Engineer: The target is an ABC transporter-related protein from Pseudomonadota: MTTQPCALSVRDLTLAHRGRTALIGLNGRFEPGVATAVIGPNGAGKSSLLAALAGQLRPTAGQIERDPRSRIAYLPQQTAFDRSFPVSVHDLVAMGLWPRLGAWRRIDASHRALIDAALAQVGLADAARRPVAELSAGQWQRALFARLLLQDADVILLDEPFNAVDEQTTTDLLALLAQWVAQGRTVIAVLHDLAQVRRHFDQTLILSGQRCRAWGPTAEVLGTVEPSAAVAWLNPSAPWLQAA

The starting nanobody is: QVQLVETGGGLVQAGGSLRLSCAASGRSISEFIVAWFRQAPGTEREFVALILPSDKTYYADSVKGRFVISRDNDKNMAYLQMNSLKSEDTAIYYCGALDDANNLFFSSPEGYDYWGQGTQVTVSS

Computed backbone of the complex, before any changes:
Amino acid sequence: MTTQPCALSVRDLTLAHRGRTALIGLNGRFEPGVATAVIGPNGAGKSSLLAALAGQLRPTAGQIERDPRSRIAYLPQQTAFDRSFPVSVHDLVAMGLWPRLGAWRRIDASHRALIDAALAQVGLADAARRPVAELSAGQWQRALFARLLLQDADVILLDEPFNAVDEQTTTDLLALLAQWVAQGRTVIAVLHDLAQVRRHFDQTLILSGQRCRAWGPTAEVLGTVEPSAAVAWLNPSAPWLQAA
Amino acid sequence: QVQLVETGGGLVQAGGSLRLSCAASGRSISEFIVAWFRQAPGTEREFVALILPSDKTYYADSVKGRFVISRDNDKNMAYLQMNSLKSEDTAIYYCGALDDANNLFFSSPEGYDYWGQGTQVTVSS
């Protein structure tokens, strides 16, 4: 199907982390050409949800459904990578091409041009040969987004991508995210800044107490005047009703 | 499914050399980031060297300049040439393979899905 977008559907999705339940019975669909924000308190299952959608955490129950031919790019929470490892910016970013090359193909001159273009697009053209350890937090995040650009994925999963990142870098990277949405890609991000969510995300999923408390258009889920009140109206048995 | 088998370990005097081999079967070694890790008694498995599908190589600081990782895709083999060996290089050496580009843990043991059984290297002073 040359025109069909790639959605992710979840059916009764239940997840555990370190033997503890992280998420119970999530049902819904992440639509192509839509940016969905995942918000909620720490420990509410947000990162576990993204890890499961990326295929790095097996569900304990339920299913994740998507076109098996679709490609997924996943940026995990940044505590996971040892930045003192002596990989160059160029080589880190070039790893994004690996899924597109297949096992028998080598990086050639046309692939090097793609790498250079991605670095330029994120403002790192002059840093290609530097070890990643020398990068500022903002430059590091720009390099990770250049790698994501090269993956050219149908589904893009971002776990707190702007945490501890300067304002100019955040603005630049949100513009890239908007381009992905305009291209029809499925974008899902864990965020904690409600102004970013209101301004840049079409849909919002609230997780609390290991359950979905609300999922829908951002304006309806967060409200325009009293976000907590709007959330209560959308899910009167939940939490924001907290007594559940 | 890929199976990895390490060979070439043994006892060697300080200052000496060994060449470890990692034979792959089931799938081509060219499909993977291939890495060597090592584990000394009482420690966790630590990164030694890796080679990307592009043939770029990276080394832990403790072995840089002394060890050389390489591979031969036609023979489906990876190698670790270890020179100027020191007593602190004594360990079981493991070959690992990684084929998931979303995985940023390519310098950590938890990033690797396929492992050999290990080969002992002992460096006597």
């Amino acid at each position: 199907m040359t025109t069909q977008p790639c959605a992710l559907s979840v059916r009764d999705l239940t997840l555990a982390h370190r033997g503890r339940t992280a998420l119970i019975g999530l049902n819904g669909r992440f639509e192509p050409g839509v940016a969905t924000a995942v918000i909620g308190p720490n420990g509410a299952g947000k990162s576990s949800l993204l890890a499961a959608l990326a295929g790095q955490l097996r569900p304990t129950a339920g299913q994740i459904e998507r076109d098996p031919r679709s490609r997924i790019a996943y940026l995990p929470q940044q505590t996971a990578f040892d930045r003192s490892f002596p990989v160059s910016v160029h080589d880190l970013v070039a790893m994004g091409l690996w899924p597109r090359l297949g096992a028998w193909r080598r990086i050639d001159a046309s692939h090097r041009a793609l790498i250079d273009a991605a670095l330029a697009q994120v403002g790192l053209a002059d840093a290609a040969r530097r070890p990643v350890a020398e990068l500022s937090a903002g430059q590091w995040q720009r390099a990770l987004f250049a790698r994501l650009l090269l993956q050219d994925a149908d589904v893009i999963l971002l776990d707190e991508p702007f945490n501890a990142v300067d304002e100019q870098t955040t603005t630049d990277l949100l513009a890239l995210l908007a381009q992905w949405v305009a291209q029809g890609r499925t974008v899902i991000a864990v965020l904690h800044d409600l102004a970013q969510v209101r301004r840049h995300f079409d849909q919002t999923l609230i997780l609390s107490g290991q359950r979905c408390r609300a999922w829908g258009p951002t304006a309806e889920v967060l409200g325009t005047v009293e976000p907590s009140a709007a959330v209560a109206w959308l899910n009167p048995s939940a939490p924001w009703l907290q007594a559940a | 499914q890929v199976q990895l088998v390490e060979t070439g370990g043994g006892l060697v005097q300080a200052g000496g050399s060994l060449r470890l081999s990692c034979a792959a079967s089931g799938r081509s070694i060219s499909e993977f980031i291939v890495a060597w890790f090592r584990q000394a008694p009482g420690t966790e498995r630590e990164f030694v060297a890796l080679i990307l599908p592009s043939d770029k190589t990276y080394y832990a600081d403790s072995v840089k300049g002394r060890f050389v990782i390489s591979r031969d895709n036609d023979k489906n083999m990876a190698y670790l040439q270890m020179n100027s060996l020191k007593s602190e290089d004594t360990a079981i050496y493991y070959c690992g393979a990684l084929d998931d580009a979303n995985n940023l843990f390519f310098s950590s043991p938890e990033g690797y899905d396929y492992w050999g059984q290990g080969t002992q290297v002992t460096v006597s002073s």

Analyst: Every structure and binding outcome here is a computed prediction, with no experiment behind it.

Engineer: Numbering each chain sequentially, the first candidate has isoleucine in place of the binder's Phe32 in CDR1 and proline in place of Asp100 in CDR3. Both old residues graze target Trp98, and Asp100 also brushes target Gln56. Does the pair improve binding, or is it a liability?

Analyst: It's a predicted liability, and no reliable pose emerges. Such faint contacts explain little. Proline restricts the backbone and may distort CDR3, but either substitution could be responsible.

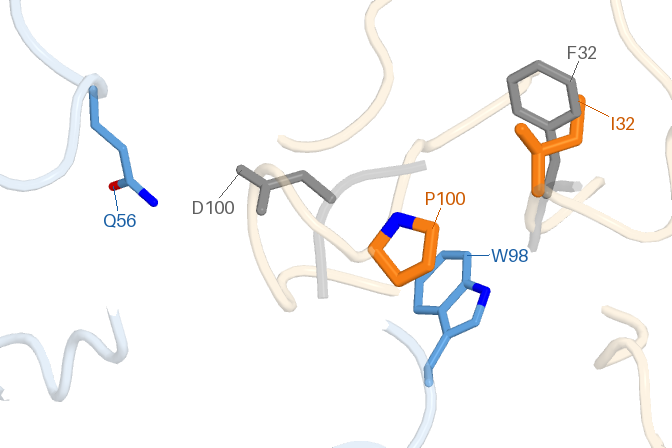
Proline at 100 and isoleucine at 32, overlaid on the parent's pose near target Gln56 and Trp98, with old side chains gray, new ones orange and target residues blue. Here and below, any dashes link polar atoms that lie close in one sampled model; a bond that most other predictions lack is treated as absent in the text.

Engineer: Next comes methionine in place of Glu31, which skims target Trp98 and Ala103, and leucine in place of Tyr58. That CDR2 tyrosine lies against the target's Phe85, Pro86 and Val87 loop and hydrogen-bonds to its Asp91. Which way does affinity move?

Analyst: Sharply downward in the prediction, with no trustworthy pose. Leucine offers neither a flat ring nor a hydroxyl, so I suspect position 58, though the methionine may contribute.

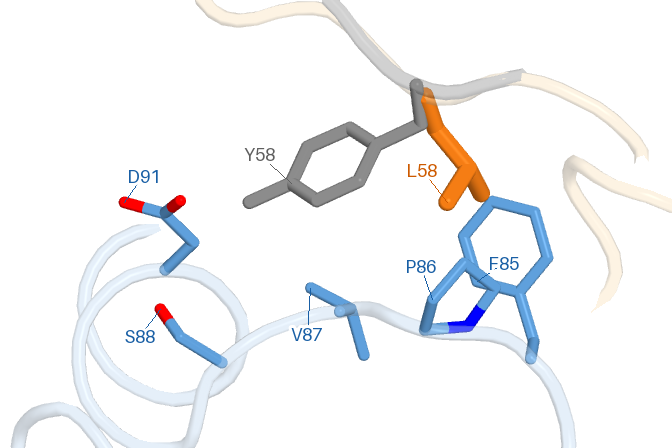
Leucine at 58, overlaid on the parent's pose beside target Phe85, Pro86, Val87 and Asp91.

Engineer: Take isoleucine in place of both Ser28 and Leu104. The serine has no lasting target contact, while the CDR3 leucine rests on target Pro76, Phe81 and Arg147. Is the binder stickier?

Analyst: No, it's predicted to be less sticky, and its placement is uncertain. Isoleucine branches closer to the backbone than leucine and may fit position 104 poorly, but that substitution isn't tested alone.

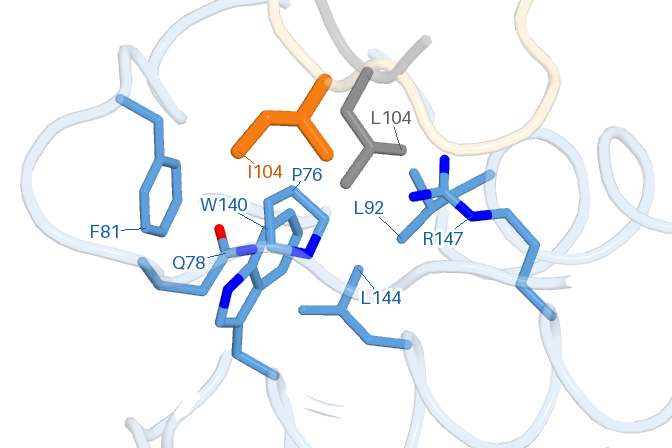
Isoleucine at 104 among target Pro76, Phe81, Trp140 and Arg147.

Engineer: Suppose we put valine in place of Lys56, which leans on target Asp91, and phenylalanine in place of Tyr58, which hydrogen-bonds to that aspartate. Do we lose affinity?

Analyst: Yes, predicted affinity falls, and no dependable pose is found. The ring survives, but neither new side chain can hydrogen-bond to Asp91, which may leave its charge poorly satisfied.

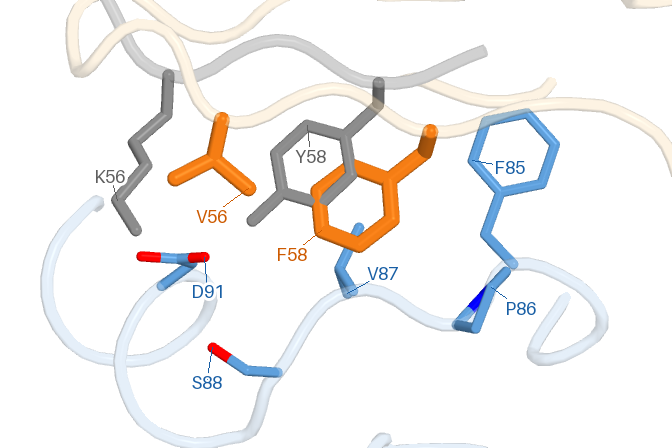
Phenylalanine at 58 and valine at 56 near target Phe85, Pro86 and Asp91.

Engineer: Now pair leucine in place of Tyr58 with glutamate in place of Phe106. The tyrosine covers the target's Phe85 loop, and the CDR3 phenylalanine contacts target Phe81, Phe85 and Met95. Does this bind more tightly than the parent?

Analyst: No, modelled binding is far weaker, without a credible pose. Both rings disappear, and burying glutamate among nonpolar side chains is probably costly.

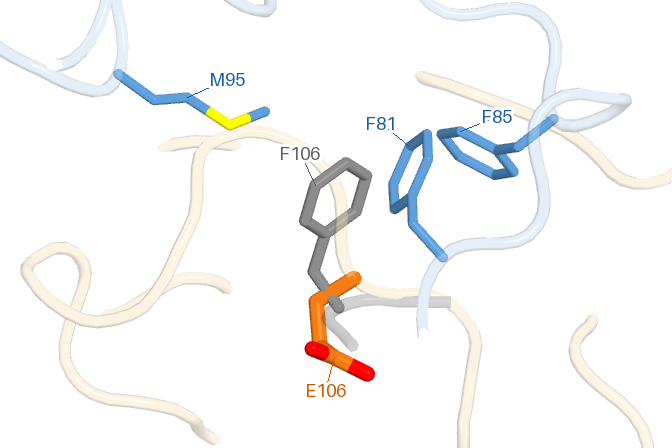
Glutamate at 106, overlaid on the parent's pose by target Phe81, Phe85 and Met95.

Engineer: Consider serine in place of Lys56, next to target Asp91, and valine in place of Ala101. That CDR3 alanine touches target Trp98 and Pro99, and its backbone hydrogen-bonds to target Arg147. Improvement or liability?

Analyst: A large predicted improvement, so this becomes the parent. Ser56 hydrogen-bonds to Asp91, and Val101 keeps alanine's contacts while reaching target Met95. The binder's Leu52 now meets Asp91 and its Phe106 meets target Val87, although its Asn102 loses hydrogen bonds to target Ile72 and Gln151. A short polar partner for the aspartate and fuller nonpolar packing could both help, and I can't divide the credit.

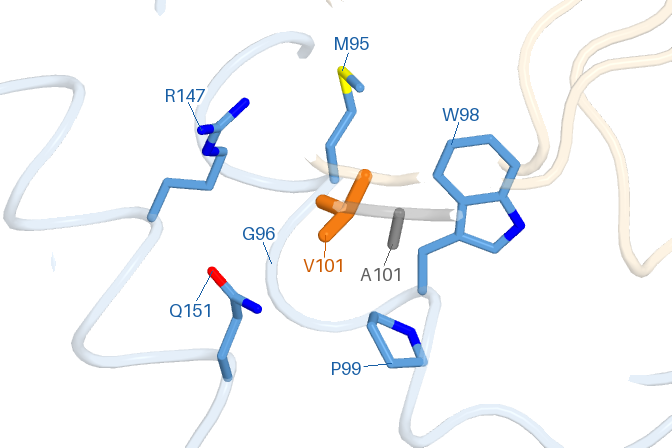
Valine at 101 beside target Met95, Trp98, Pro99 and Arg147.

Engineer: On that parent, try methionine in place of Ile33, which sits against target Trp98, and alanine in place of Tyr58. Besides covering the Phe85 loop, the tyrosine now hydrogen-bonds to both target Asp91 and the Ser88 backbone. Where does affinity go?

Analyst: Far downward, by prediction. Met33 still contacts Trp98, whereas Ala58 retains only target Phe85 and Pro86 and loses the hydrogen bonds. That points toward the missing tyrosine as the main cost.

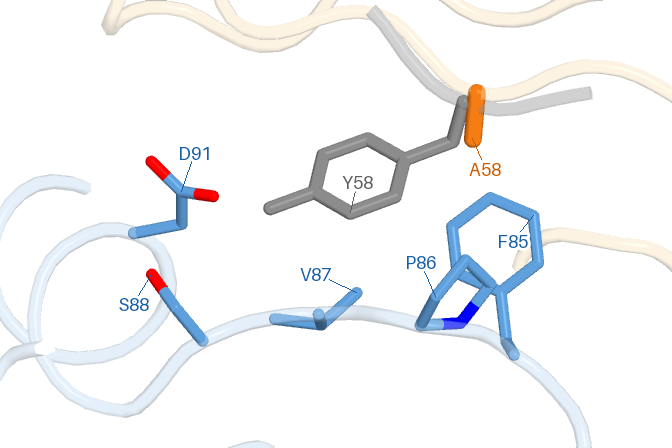
Alanine at 58 facing target Phe85, Pro86, Ser88 and Asp91.

Engineer: What about threonine in place of Ser28, still without a steady target contact, and isoleucine in place of Leu104, which now rests on target Phe81? Any stickier?

Analyst: No, much less sticky in the model. Thr28 makes no steady contact either. Ile104 keeps Phe81 and adds target Trp140, and other contacts form, but the binder's Asn102, Phe105 and Phe106 slip off target Tyr74, Ala80 and Phe81, respectively. The altered branching may unsettle CDR3, though position 28 again changes alongside it.

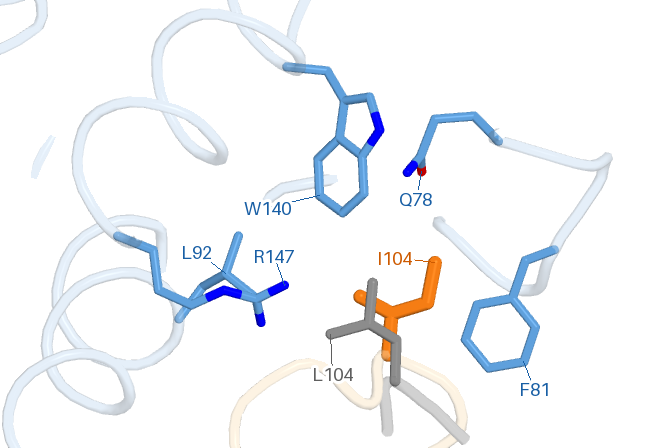
Isoleucine at 104 near target Phe81, Leu92 and Trp140.

Engineer: Here is aspartate in place of Ser30, which brushes target Ala103 and Trp104, with arginine in place of Asp55, which forms a salt bridge to target Arg106. Does that cost affinity?

Analyst: Yes, computed affinity drops steeply. Asp30 reaches target Arg105, but Arg55 hardly meets Arg106 and the salt bridge is gone. Swapping attraction for like charges plausibly outweighs the new contact.

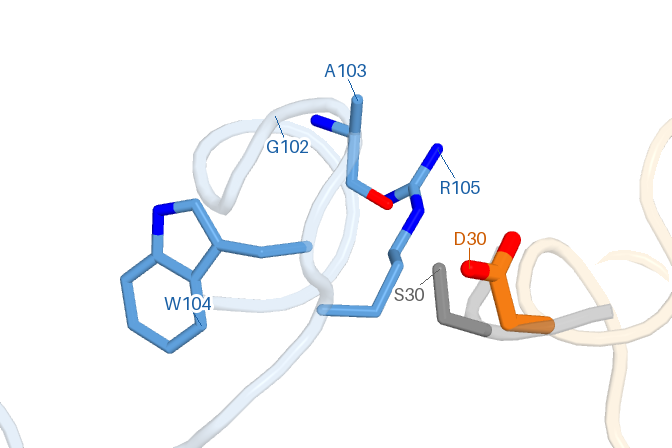
Aspartate at 30 beside target Ala103, Trp104 and Arg105.

Engineer: The next candidate has phenylalanine in place of Tyr58, the partner of target Ser88 and Asp91, and proline in place of Leu104, which contacts target Phe81. Is binding tighter than the parent's?

Analyst: No, it's predicted to be much weaker, with no convincing pose. Phenylalanine lacks the hydrogen-bonding hydroxyl, and proline may bend CDR3 away from its fit. Either could be enough.

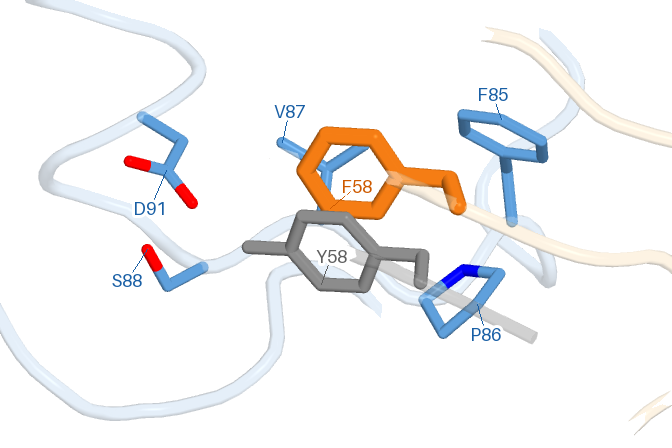
Phenylalanine at 58 by target Phe85, Pro86, Ser88 and Asp91.

Engineer: Take serine in place of Ile33, against target Trp98, and leucine in place of Phe106, against target Phe81, Phe85, Val87 and Met95. Do they help or hurt?

Analyst: They hurt predicted binding. Ser33 still touches Trp98, and Leu106 keeps all those neighbors except Phe81. The binder's Asn102 also trades target Tyr74 for a hydrogen bond to Arg147. Both new side chains are smaller, so they may cover this nonpolar surface less well.

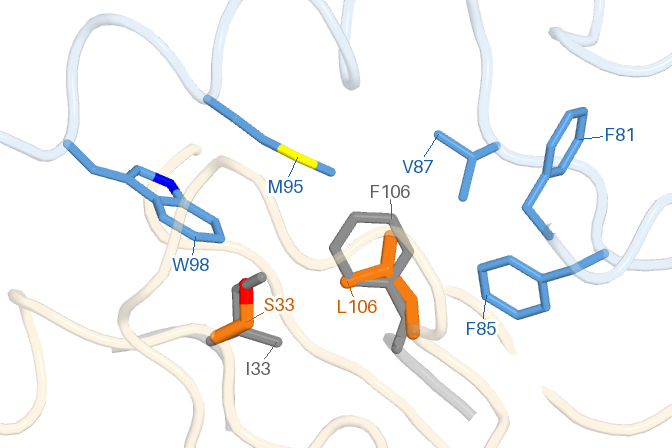
Leucine at 106 and serine at 33 with target Phe81, Phe85, Met95 and Trp98.

Engineer: Now methionine in place of Ile33 and tryptophan in place of Pro53 in CDR2. Both old residues lie against target Trp98. Which direction does affinity take?

Analyst: Upward in the prediction, making this the new parent. Trp53 spans target Met95 and Trp98, while Met33 only grazes Met95. In CDR3, Asp99 gains target Trp98, Leu104 gains Trp140 and Asn102 hydrogen-bonds to Arg147, although Asn102 no longer packs against Tyr74, nor Phe106 against Phe81. The broad tryptophan ring seems the likelier contributor, but it isn't tested without the methionine.

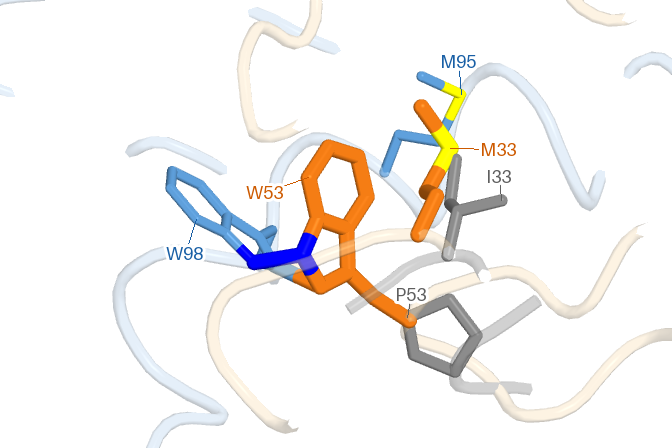
Tryptophan at 53 and methionine at 33 beside target Met95 and Trp98.

Engineer: From there, put methionine in place of Phe106, which contacts target Phe85, Val87 and Met95, and leucine in place of Ser107, which touches Phe85. Does that make it stickier?

Analyst: No, far less sticky as modelled. Met106 loses Val87, Leu107 adds no new partner, and the binder's framework Phe47 comes off Phe85. A flexible chain replacing the ring, with extra bulk next door, may disturb the fit around Phe85.

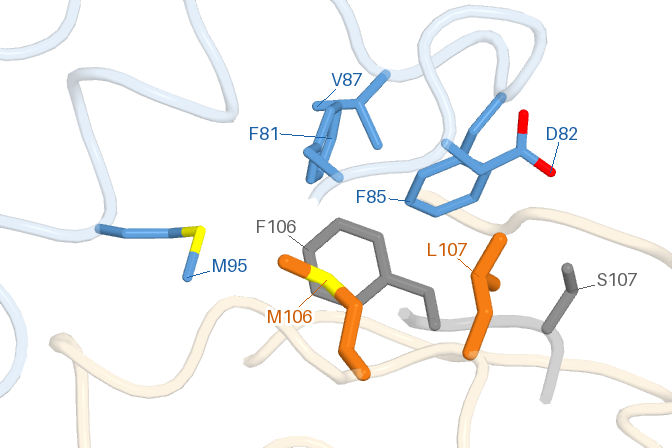
Methionine at 106 and leucine at 107 near target Phe85, Val87 and Met95.

Engineer: Suppose asparagine in place of Tyr58, with its Phe85 loop and Asp91 contacts, and arginine in place of Asn102. The old asparagine touches target Pro76 and hydrogen-bonds to target Arg147 and the Tyr74 backbone. Do we lose affinity?

Analyst: Yes, a great deal by prediction, and the pose is unresolved. Asparagine probably lacks tyrosine's reach and surface, while Arg102 would bring positive charge toward Arg147.

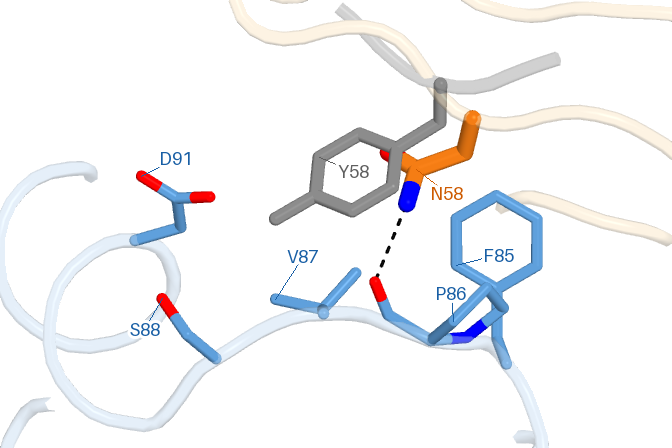
Asparagine at 58 by target Phe85, Ser88 and Asp91.

Engineer: Try valine in place of Ser54, which skims target Asp91 and Ile107, and serine in place of Asn102, the partner of target Tyr74, Pro76 and Arg147. Does it bind more tightly than the parent?

Analyst: No, computed binding is much weaker. Val54 settles against Ile107 and the binder's Phe106 regains target Phe81, but Ser102 only brushes target Gln56, Tyr74 and Arg147. Serine appears too short to keep asparagine's hydrogen bonds, though the valine may share the blame.

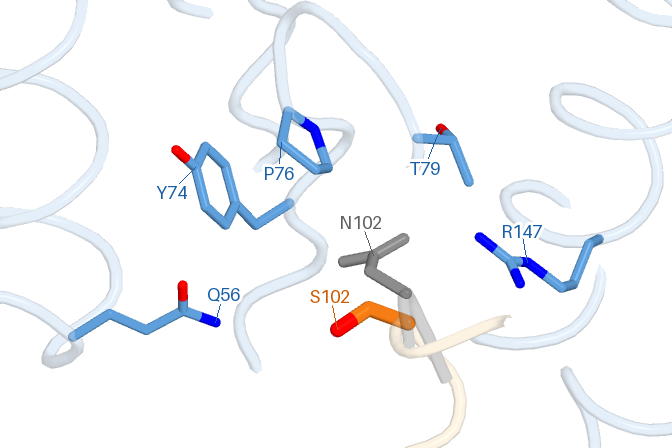
Serine at 102 among target Gln56, Tyr74, Pro76 and Arg147.

Engineer: Consider methionine in place of Phe106, on target Phe85, Val87 and Met95, with tryptophan in place of Ser107, on Phe85. Is that a benefit or a liability?

Analyst: A severe predicted liability. Trp107 spreads across target Phe81, Asp82, Phe85 and Val87, and the binder's Met33 and Trp53 gain contacts too. Yet Met106 keeps only Met95, the binder's Leu50 leaves Phe85, and its Asn102 loses Pro76 and the bond to Arg147. The new bulk may displace more useful interactions than it creates.

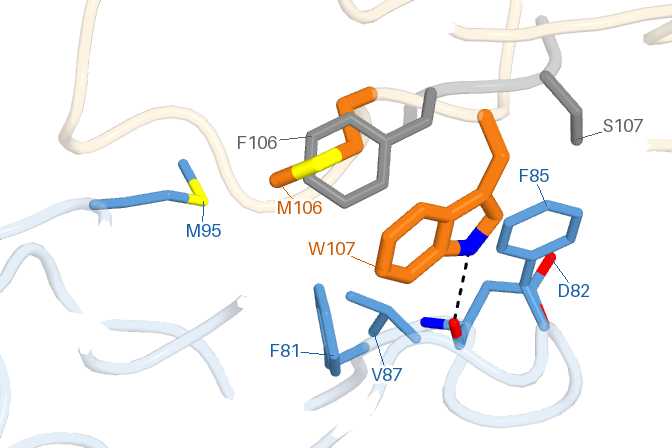
Tryptophan at 107 and methionine at 106 near target Phe81, Asp82, Phe85 and Met95.

Engineer: Which design comes out best overall?

Analyst: The one carrying Met33, Trp53, Ser56 and Val101. It is predicted to bind far better than the start, with moderate confidence in its interface. Its sequence is: QVQLVETGGGLVQAGGSLRLSCAASGRSISEFMVAWFRQAPGTEREFVALILWSDSTYYADSVKGRFVISRDNDKNMAYLQMNSLKSEDTAIYYCGALDDVNNLFFSSPEGYDYWGQGTQVTVSS

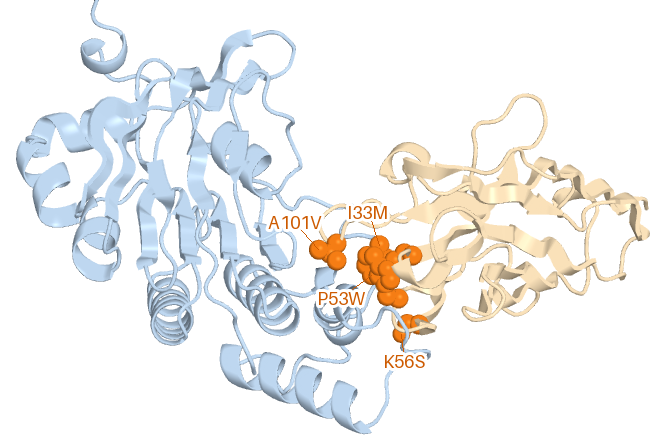
The whole final complex, with the target pale blue, the binder pale orange and side chains that differ from the start as orange spheres.

Engineer: So what does this target want from a binder?

Analyst: The predictions favor nonpolar coverage of two neighboring patches. The target's helical Met95 and Trp98 take the binder's broad Trp53 and compact Val101. Its loop around Phe81, Phe85 and Val87 takes aromatic rings at binder positions 58 and 106, supported by Phe47, Leu50, Leu104, Phe105 and a small Ser107.

They also favor well-placed polar partners: Tyr58 and Ser56 for target Asp91, Asn102 for target Arg147 and the Tyr74 backbone, and an acidic residue at 55 for target Arg106. Tyr58 has the most consistent support, since every candidate replacing it fares worse.

They disfavor proline at binder positions 100 and 104, isoleucine at 104, losing the ring at 106, bulk at 107, and positive charge facing the target's arginines. Because the substitutions all come in pairs, each single-position preference remains an inference.